# Nanobody design against a bacterial DUF1902 domain-containing protein

The target, a DUF1902 domain-containing protein from bacteria: MKPLEFYVTAVWDAEAGVWVSESDIIGLHVEAASLDEFEAAAAELGPQLILENHITKRDLSQRSLSELIPWIKFHTPQRGGATAA

The starting nanobody, numbered sequentially along the chain: EVQLQESGGGLVQAGGSLRLSCAASGRTSSIYIMGWFRQAPGKEREFVAEILLSLGVTYYADSVKGRFTISRDNAKNTVYLQMNSLKPEDTAVYYCAAKAIGSNRGDYWGQGTQVTVSS

This is the structural model for those sequences.
Amino acid sequence: MKPLEFYVTAVWDAEAGVWVSESDIIGLHVEAASLDEFEAAAAELGPQLILENHITKRDLSQRSLSELIPWIKFHTPQRGGATAA
Amino acid sequence: EVQLQESGGGLVQAGGSLRLSCAASGRTSSIYIMGWFRQAPGKEREFVAEILLSLGVTYYADSVKGRFTISRDNAKNTVYLQMNSLKPEDTAVYYCAAKAIGSNRGDYWGQGTQVTVSS
């Protein structure tokens, strides 16, 4: 059951004046005026999109949510030392 | 950081009921799963129940299905474990757990609350 890791990157869109998502979670699209709002939206939408687009029906019947929805890494420009996404 | 505070543990007679609460504080908007685990003396920690906060989808260990119910109050950043028809084998320290989006592994644990079921 690999990979068990997803990420969401907040990218500043200067023309629109918002943070925009880049992610390996299929279907995830987040726009927010602040990073706090961005993180909240990613936490709300990310897990359900993982369940809908990345997890099989069989997996759901056999495992707990914490085993199925892996760590979602949140990448922002403030932590330039972290892995870029 | 996320911090979890359990409450509601205590001593109860077999067949009785108890409701546990877990309040989250800190960066609570990043939390997407909360749940309960328990550990009896000399045993490994075991899964009890979990809830996906956005959708309200729940999962339970077979040993507690039909007796325990996990629920949430997202406005208070709190989850509850309603424990009915308690048995002596439910005696354990109950830990709240949360999984959150973050730069490190996002698993967070409370300090635990003791539940003791007397026969």

All structures and changes in binding described here were predicted by computation, and none was observed in an experiment.

Design 1. S30->N + Y59->W + G106->F was expected to be a much weaker binder than the starting nanobody, which served as the first template. In the template, S30 of CDR1 rested against target E39, Y59 of CDR2 lay on target L65, and G106 of CDR3 grazed target W71. All the replacements added bulk, so crowding was a possible cause. However, the variant could not be placed reliably on the target, and no single replacement could be blamed.

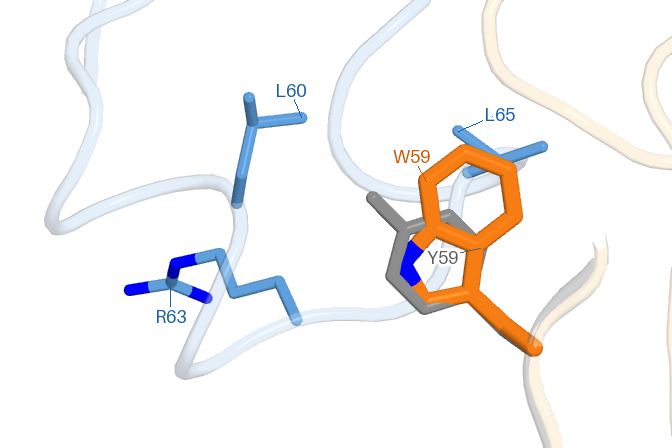
Y59->W laid onto the template's pose near target L60, R63 and L65, with the old side chain in gray, the new one in orange and target residues in blue. Only one of the repeated predictions is pictured each time, with dashes for its possible hydrogen bonds; the text follows the consensus of the predictions, so the two can differ.

Design 2. K99->H, in CDR3, gave what was expected to be a weaker binder. The template's lysine lay against target S66, whereas the variant's position on the target was uncertain. Histidine is shorter, stiffer and mostly uncharged, so the loss suggested that the reach, flexibility or charge of lysine mattered here.

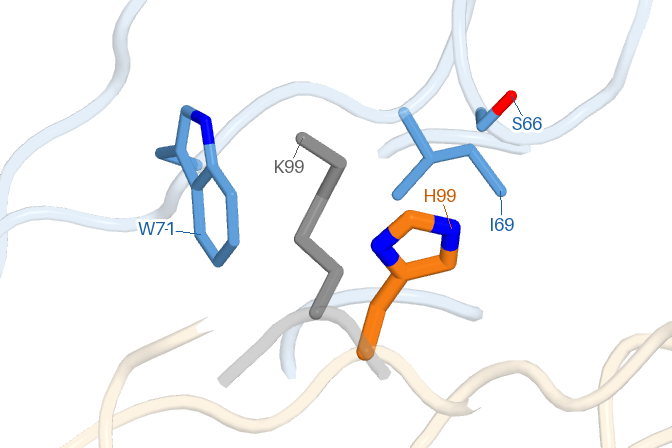
K99->H with target S66, I69 and W71.

Design 3. With Y32->N + L55->I + Y59->M, the expectation was a much weaker binder. The ring of binder Y32, in CDR1, had covered a nonpolar patch made of target P47, I69 and I72, while in CDR2, L55 had met target Q48 and Y59 had met target L65. No dependable complex emerged for the variant. A small, polar asparagine seemed a poor cover for that patch, although the CDR2 replacements could also have contributed.

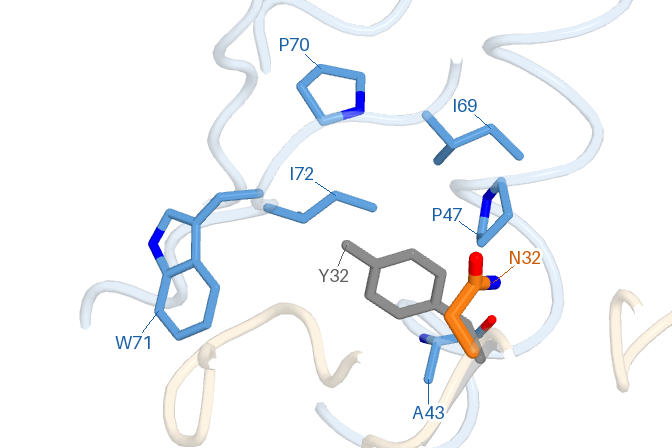
Y32->N laid onto the template's pose, with target residues including P47, I69 and I72.

Design 4. I31->L, in CDR1, was expected to bind about as well as the template. Isoleucine and leucine both only brushed target A43, consistent with a peripheral position that tolerated a change in branching. Binder G102 gained a backbone hydrogen bond to the backbone of target F74, but this brought no clear predicted benefit, and the replacement was not kept.

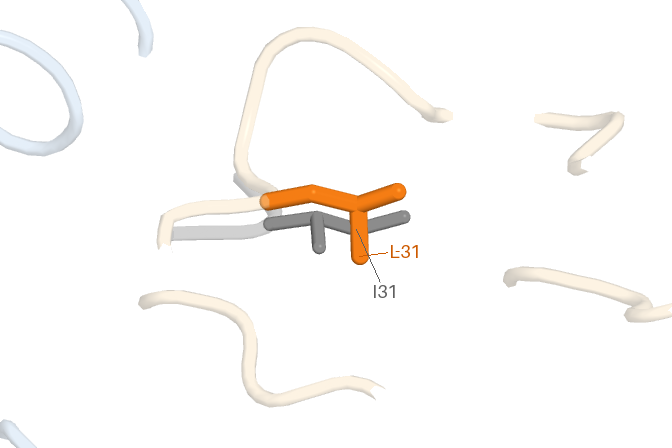
I31->L, with no target residue near enough to be drawn.

Design 5. The combination S30->F + Y32->W + I101->L was expected to be a weaker binder. Besides altering the CDR1 contacts with target E39 and the patch around P47, it changed binder I101 in CDR3. That isoleucine had fitted among target A42 and A43, on a helix, and I72 and F74, on a strand. The variant had no trustworthy pose. Since every new side chain was hydrophobic, the result suggested that added oily surface was not enough without a matching shape.

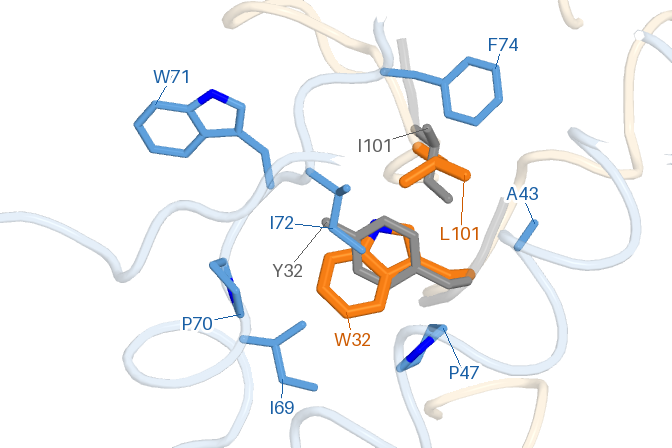
Y32->W + I101->L with target residues including A43, P47, I69, I72 and F74.

Design 6. V57->S + A100->G + N104->G produced an expected binder far weaker than the template, with no reliable placement. The old contacts did not explain this: binder V57 in CDR2 only skimmed target L65, while in CDR3, N104 skimmed target W71 and A100 had no lasting contact. One possibility was that the added glycines loosened CDR3 and made its bound shape more costly to adopt.

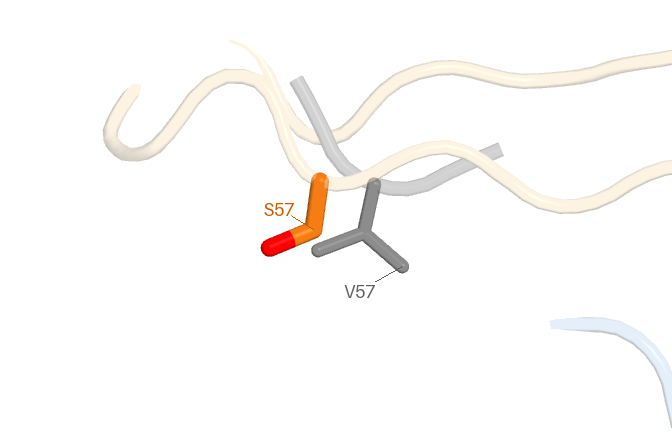
V57->S, with no target residue close enough to appear.

Design 7. G106->I left the expected binding essentially unchanged. The binder's glycine had been at the fringe of target W71, and the isoleucine made no persistent contact with the target. Elsewhere, binder E50 came to rest against target L65. Position 106 apparently had room for a side chain but gained nothing from this one, so the template retained glycine.

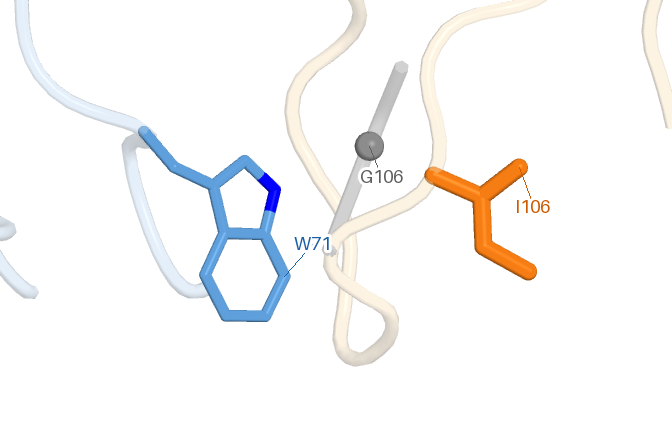
G106->I beside target W71.

Design 8. S103->D, in CDR3, was expected to be neither a stronger nor a weaker binder. Serine had lightly touched target W71. Aspartate extended this to target F74, H75 and R79, and binder E50 again met target L65. The aspartate's contacts were all marginal and included no salt bridge to R79, which may explain why the added charge did not help. It was not carried forward.

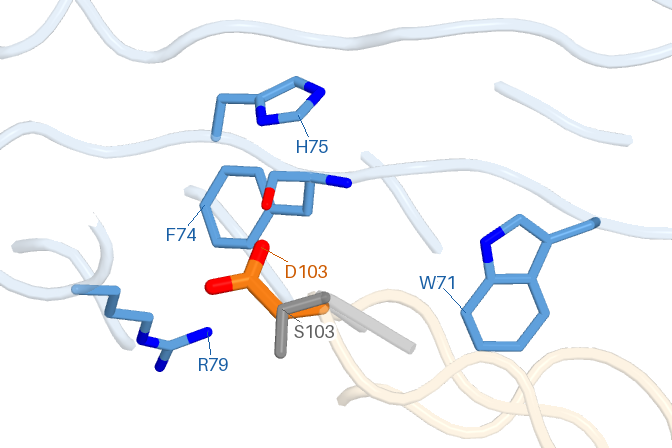
S103->D with target W71, F74, H75 and R79.

Design 9. For E50->H + K99->N + G102->M, a much weaker binder was expected. In the template, E50 of CDR2 hydrogen-bonded to target S66, including its backbone, and binder K99 lay against the same serine. The backbone of binder G102 paired with that of target I72. The variant could not be positioned with confidence. It altered both partners of target S66 and put a long side chain at a close backbone contact, and any of these changes could have been costly.

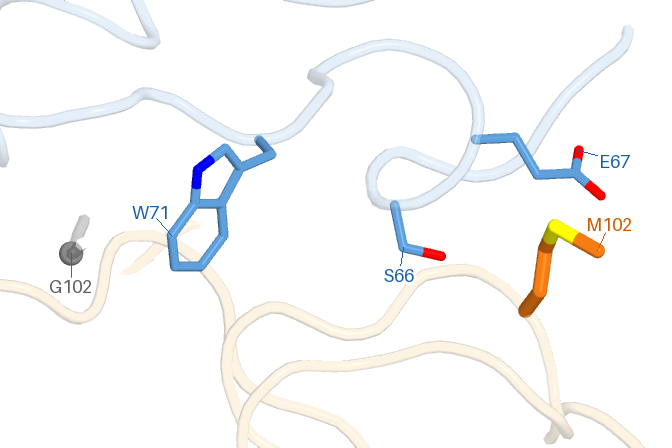
G102->M laid onto the template's pose, with target S66, E67 and W71.

Design 10. Y32->H alone was enough to make the expected binding far weaker. The template's tyrosine lay across target P47, I69 and I72, while the histidine variant had no well-defined pose. Histidine keeps an aromatic ring, but it is smaller and more polar and lacks the hydroxyl. The site therefore seemed to need more than aromaticity, probably the size and reach of tyrosine.

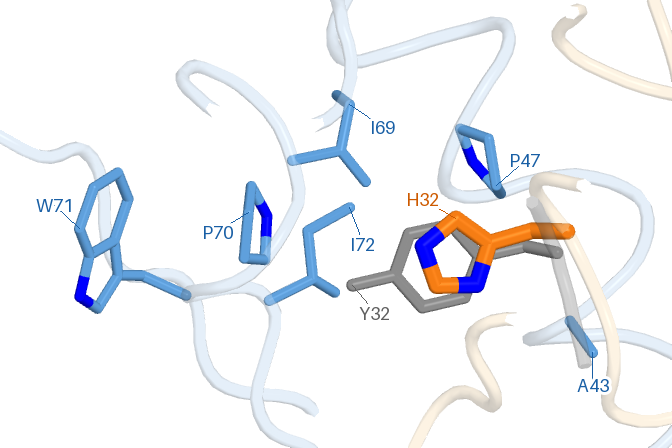
Y32->H with target residues including P47, I69, P70 and I72.

Design 11. S29->T + Y32->N + I101->Y was also expected to be a much weaker binder, and its placement was unreliable. Binder S29, in CDR1, had sat against target A40, while binder Y32 and I101 had shared target I72. The replacements shrank one of these hydrophobic contacts and enlarged the other. Given design 10, losing Y32 could have been sufficient, so little could be concluded about the other positions.

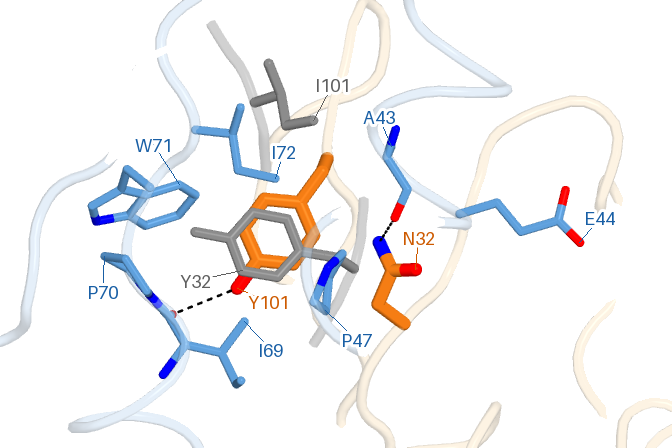
I101->Y + Y32->N with target residues including A43, P47, I69 and I72.

Design 12. R105->Y, in CDR3, was expected to be a binder of similar strength to the template. The arginine had made only glancing contact with target W71, and the tyrosine held no regular contact. Binder E50 once more leaned on target L65. Neither the positive charge nor an aromatic ring appeared important at position 105, and the template stayed as it was.

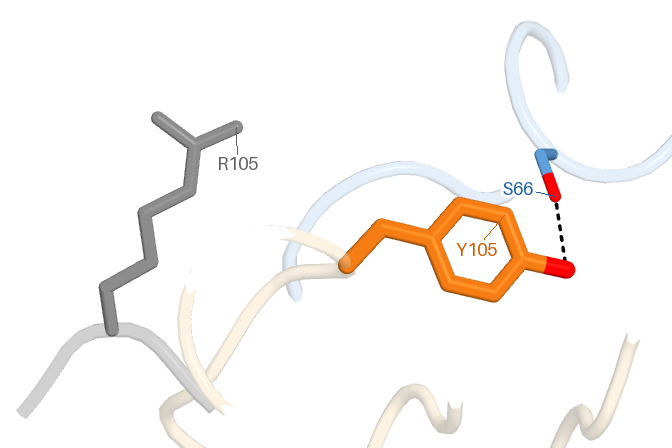
R105->Y near target S66, with the old binder laid onto the new pose.

Design 13. G102->S was expected to be a stronger binder, and it became the template. The glycine had paired backbone to backbone with target I72. The serine hydrogen-bonded to target W71 and made a backbone pairing with target F74. A small polar residue plausibly suited this close approach to the target's strand, adding hydrogen bonding with little bulk and restraining CDR3 more than glycine did. Binder E50 also touched target L65, but that contact had appeared in designs 7, 8 and 12 without a predicted gain.

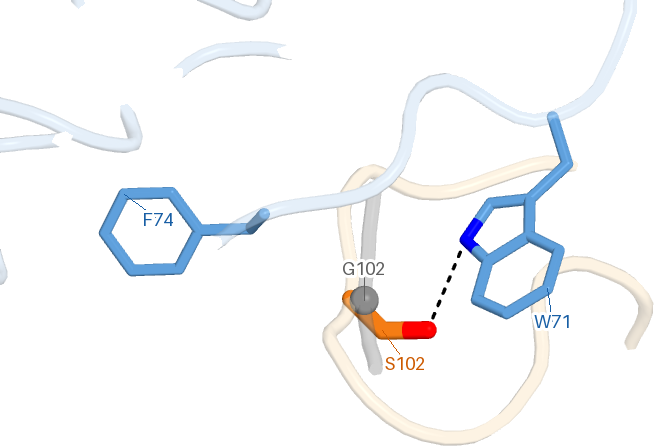
G102->S with target W71 and F74.

Design 14. Against the new template, Y32->W + S103->R + G106->K was expected to be a far weaker binder. Binder Y32 now hydrogen-bonded to the backbone of target P70 and I72 as well as covering its nonpolar patch. Binder S103 lightly touched target W71 and F74, and G106 grazed the same W71. No credible pose was found for the variant. Tryptophan, bulkier and without the hydroxyl, was the likeliest cause because the other positions had tolerated changes, but it was not tested alone.

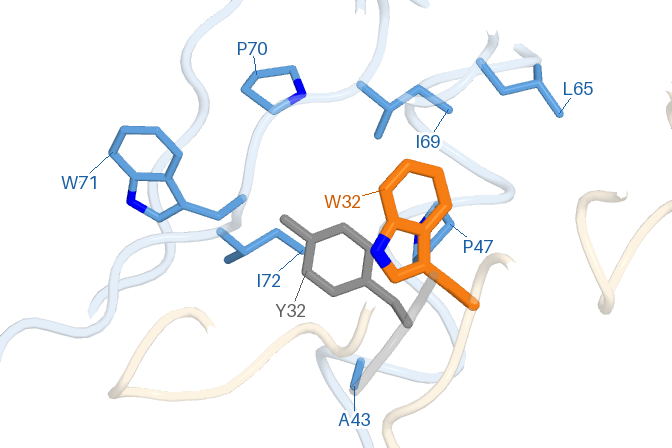
Y32->W with target residues including P47, I69, P70 and I72.

Design 15. S102->W turned the template into what was expected to be a much weaker binder. The serine had hydrogen-bonded to target W71 and the backbone of target F74, whereas the tryptophan variant could not be located reliably on the target. A large indole probably could not fit where the backbones came so close. This reading agreed with the tolerance of glycine and serine, and with the loss in the design that contained methionine here.

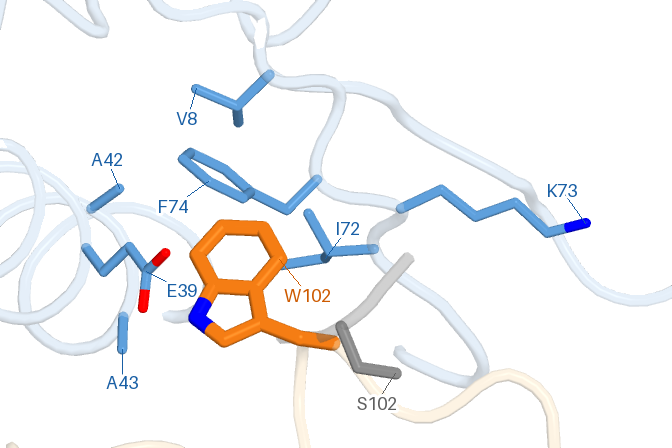
S102->W with target residues including A42, A43, I72 and F74.

Design 16. I51->L, in CDR2, made no appreciable difference to the expected binding. Both side chains had only faint contact with target L65. As at binder position 31, exchanging these similar hydrophobic residues at the margin of the interface seemed to matter little, and isoleucine was retained.

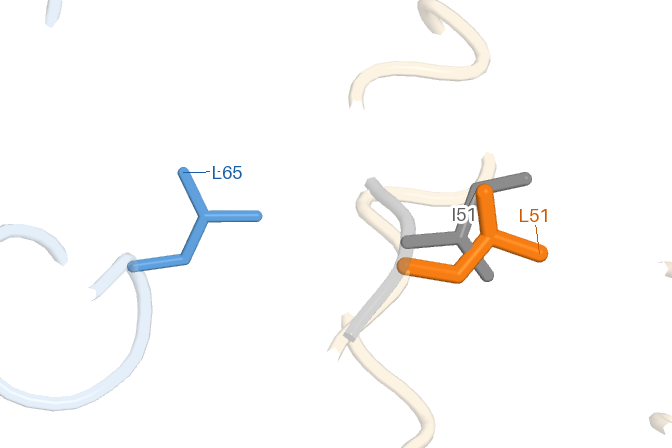
I51->L beside target L65.

Design 17. With E50->D, a stronger binder was expected, and this design took over as the template. The binder's glutamate had hydrogen-bonded to the backbone of target L65 and S66 and to the S66 side chain, while resting against both residues. Aspartate preserved the hydrogen bonds and the contact with L65 but no longer pressed against S66. No new contact accounted for the gain. The shorter side chain may have held its carboxylate in place with less strain or less loss of freedom.

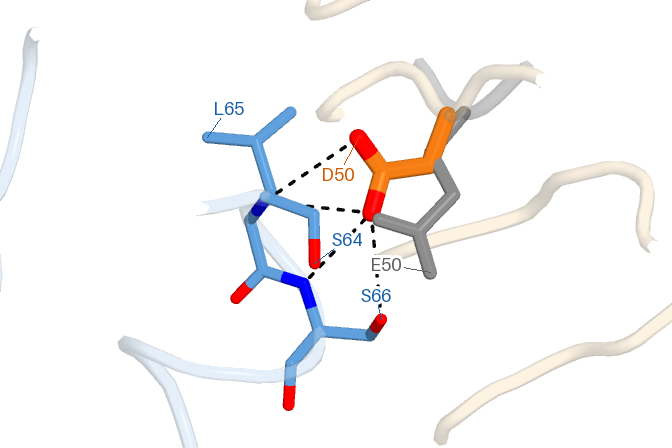
E50->D with target S64, L65 and S66.

Design 18. V57->L + T58->W + S103->R was expected to be a stronger binder still, and all three replacements entered the template. In CDR2, the binder's new L57 and W58 only brushed target L65, as their predecessors had, with L57 also just reaching target L51. In CDR3, the slight contacts of S103 gave way to an arginine that lay along target F74 and hydrogen-bonded to target T76. Its long chain and polar tip suited those partners, but no variant isolated its contribution. Its presence here also suggested that R103 had not been the main problem in design 14.

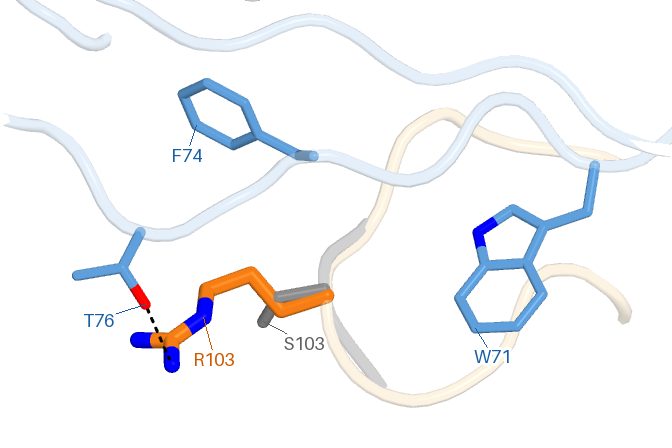
S103->R with target W71, F74 and T76.

Design 19. D50->Y was expected to be a much weaker binder than the template. The binder's aspartate had nestled against target S64 and L65, hydrogen-bonding to the backbone of L65 and S66 and to the S66 side chain. The tyrosine variant had no dependable pose. A bulky neutral ring probably could not reproduce this compact polar arrangement, and aspartate was kept.

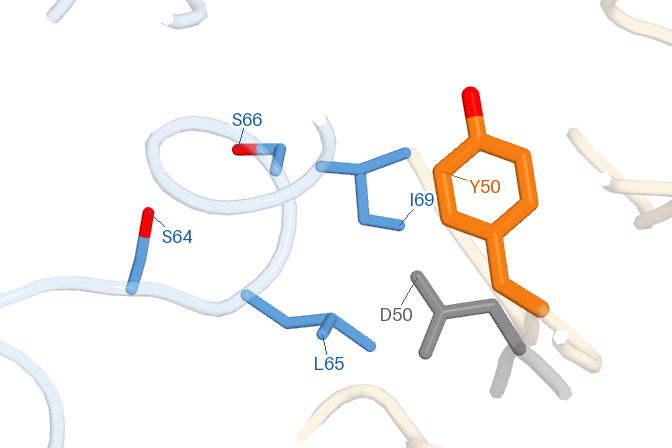
D50->Y with target S64, L65, S66 and I69.

The best design overall was design 18, which carried E50->D + V57->L + T58->W + G102->S + S103->R. It was expected to be a much stronger binder than the starting nanobody, although its interface was predicted with only moderate confidence.

Its sequence was: EVQLQESGGGLVQAGGSLRLSCAASGRTSSIYIMGWFRQAPGKEREFVADILLSLGLWYYADSVKGRFTISRDNAKNTVYLQMNSLKPEDTAVYYCAAKAISRNRGDYWGQGTQVTVSS

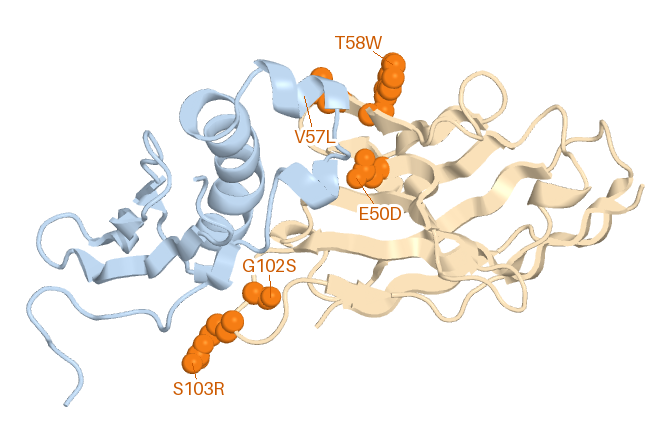
The final complex, with the target in pale blue, the binder in pale orange and the side chains that differ from the start as orange spheres.

The predictions favored a binder that covered the target's nonpolar surface closely and met the nearby backbone with hydrogen bonds. Tyrosine at binder position 32 lay over target P47, I69 and I72 and bonded to the backbone of target P70 and I72. Every design that replaced it was expected to be weaker. Binder I101 filled the adjoining site among target A42, A43, I72 and F74, though its alternatives were tested only in combinations.

At the polar contacts, the predictions favored compact side chains: aspartate at binder position 50 for target S64 to S66, and serine at 102 for target W71 and the strand through I72 and F74. Lysine was preferred to histidine at binder position 99, beside target S66 and P70. Arginine at 103, reaching target F74 and T76, belonged to a favorable combination with binder L57 and W58. Further support in the final model came from the salt bridges of binder R27 with target D36 and E39, and from binder Y59 against target Q62 to S64, neither of which was tested alone.

The changes to avoid, according to the predictions, were large aromatic residues at binder positions 50 and 102, the loss of Y32 or K99, and possibly extra glycines in CDR3. The single replacements tried at the marginal binder positions 31, 51, 105 and 106 were tolerated but offered no predicted gain.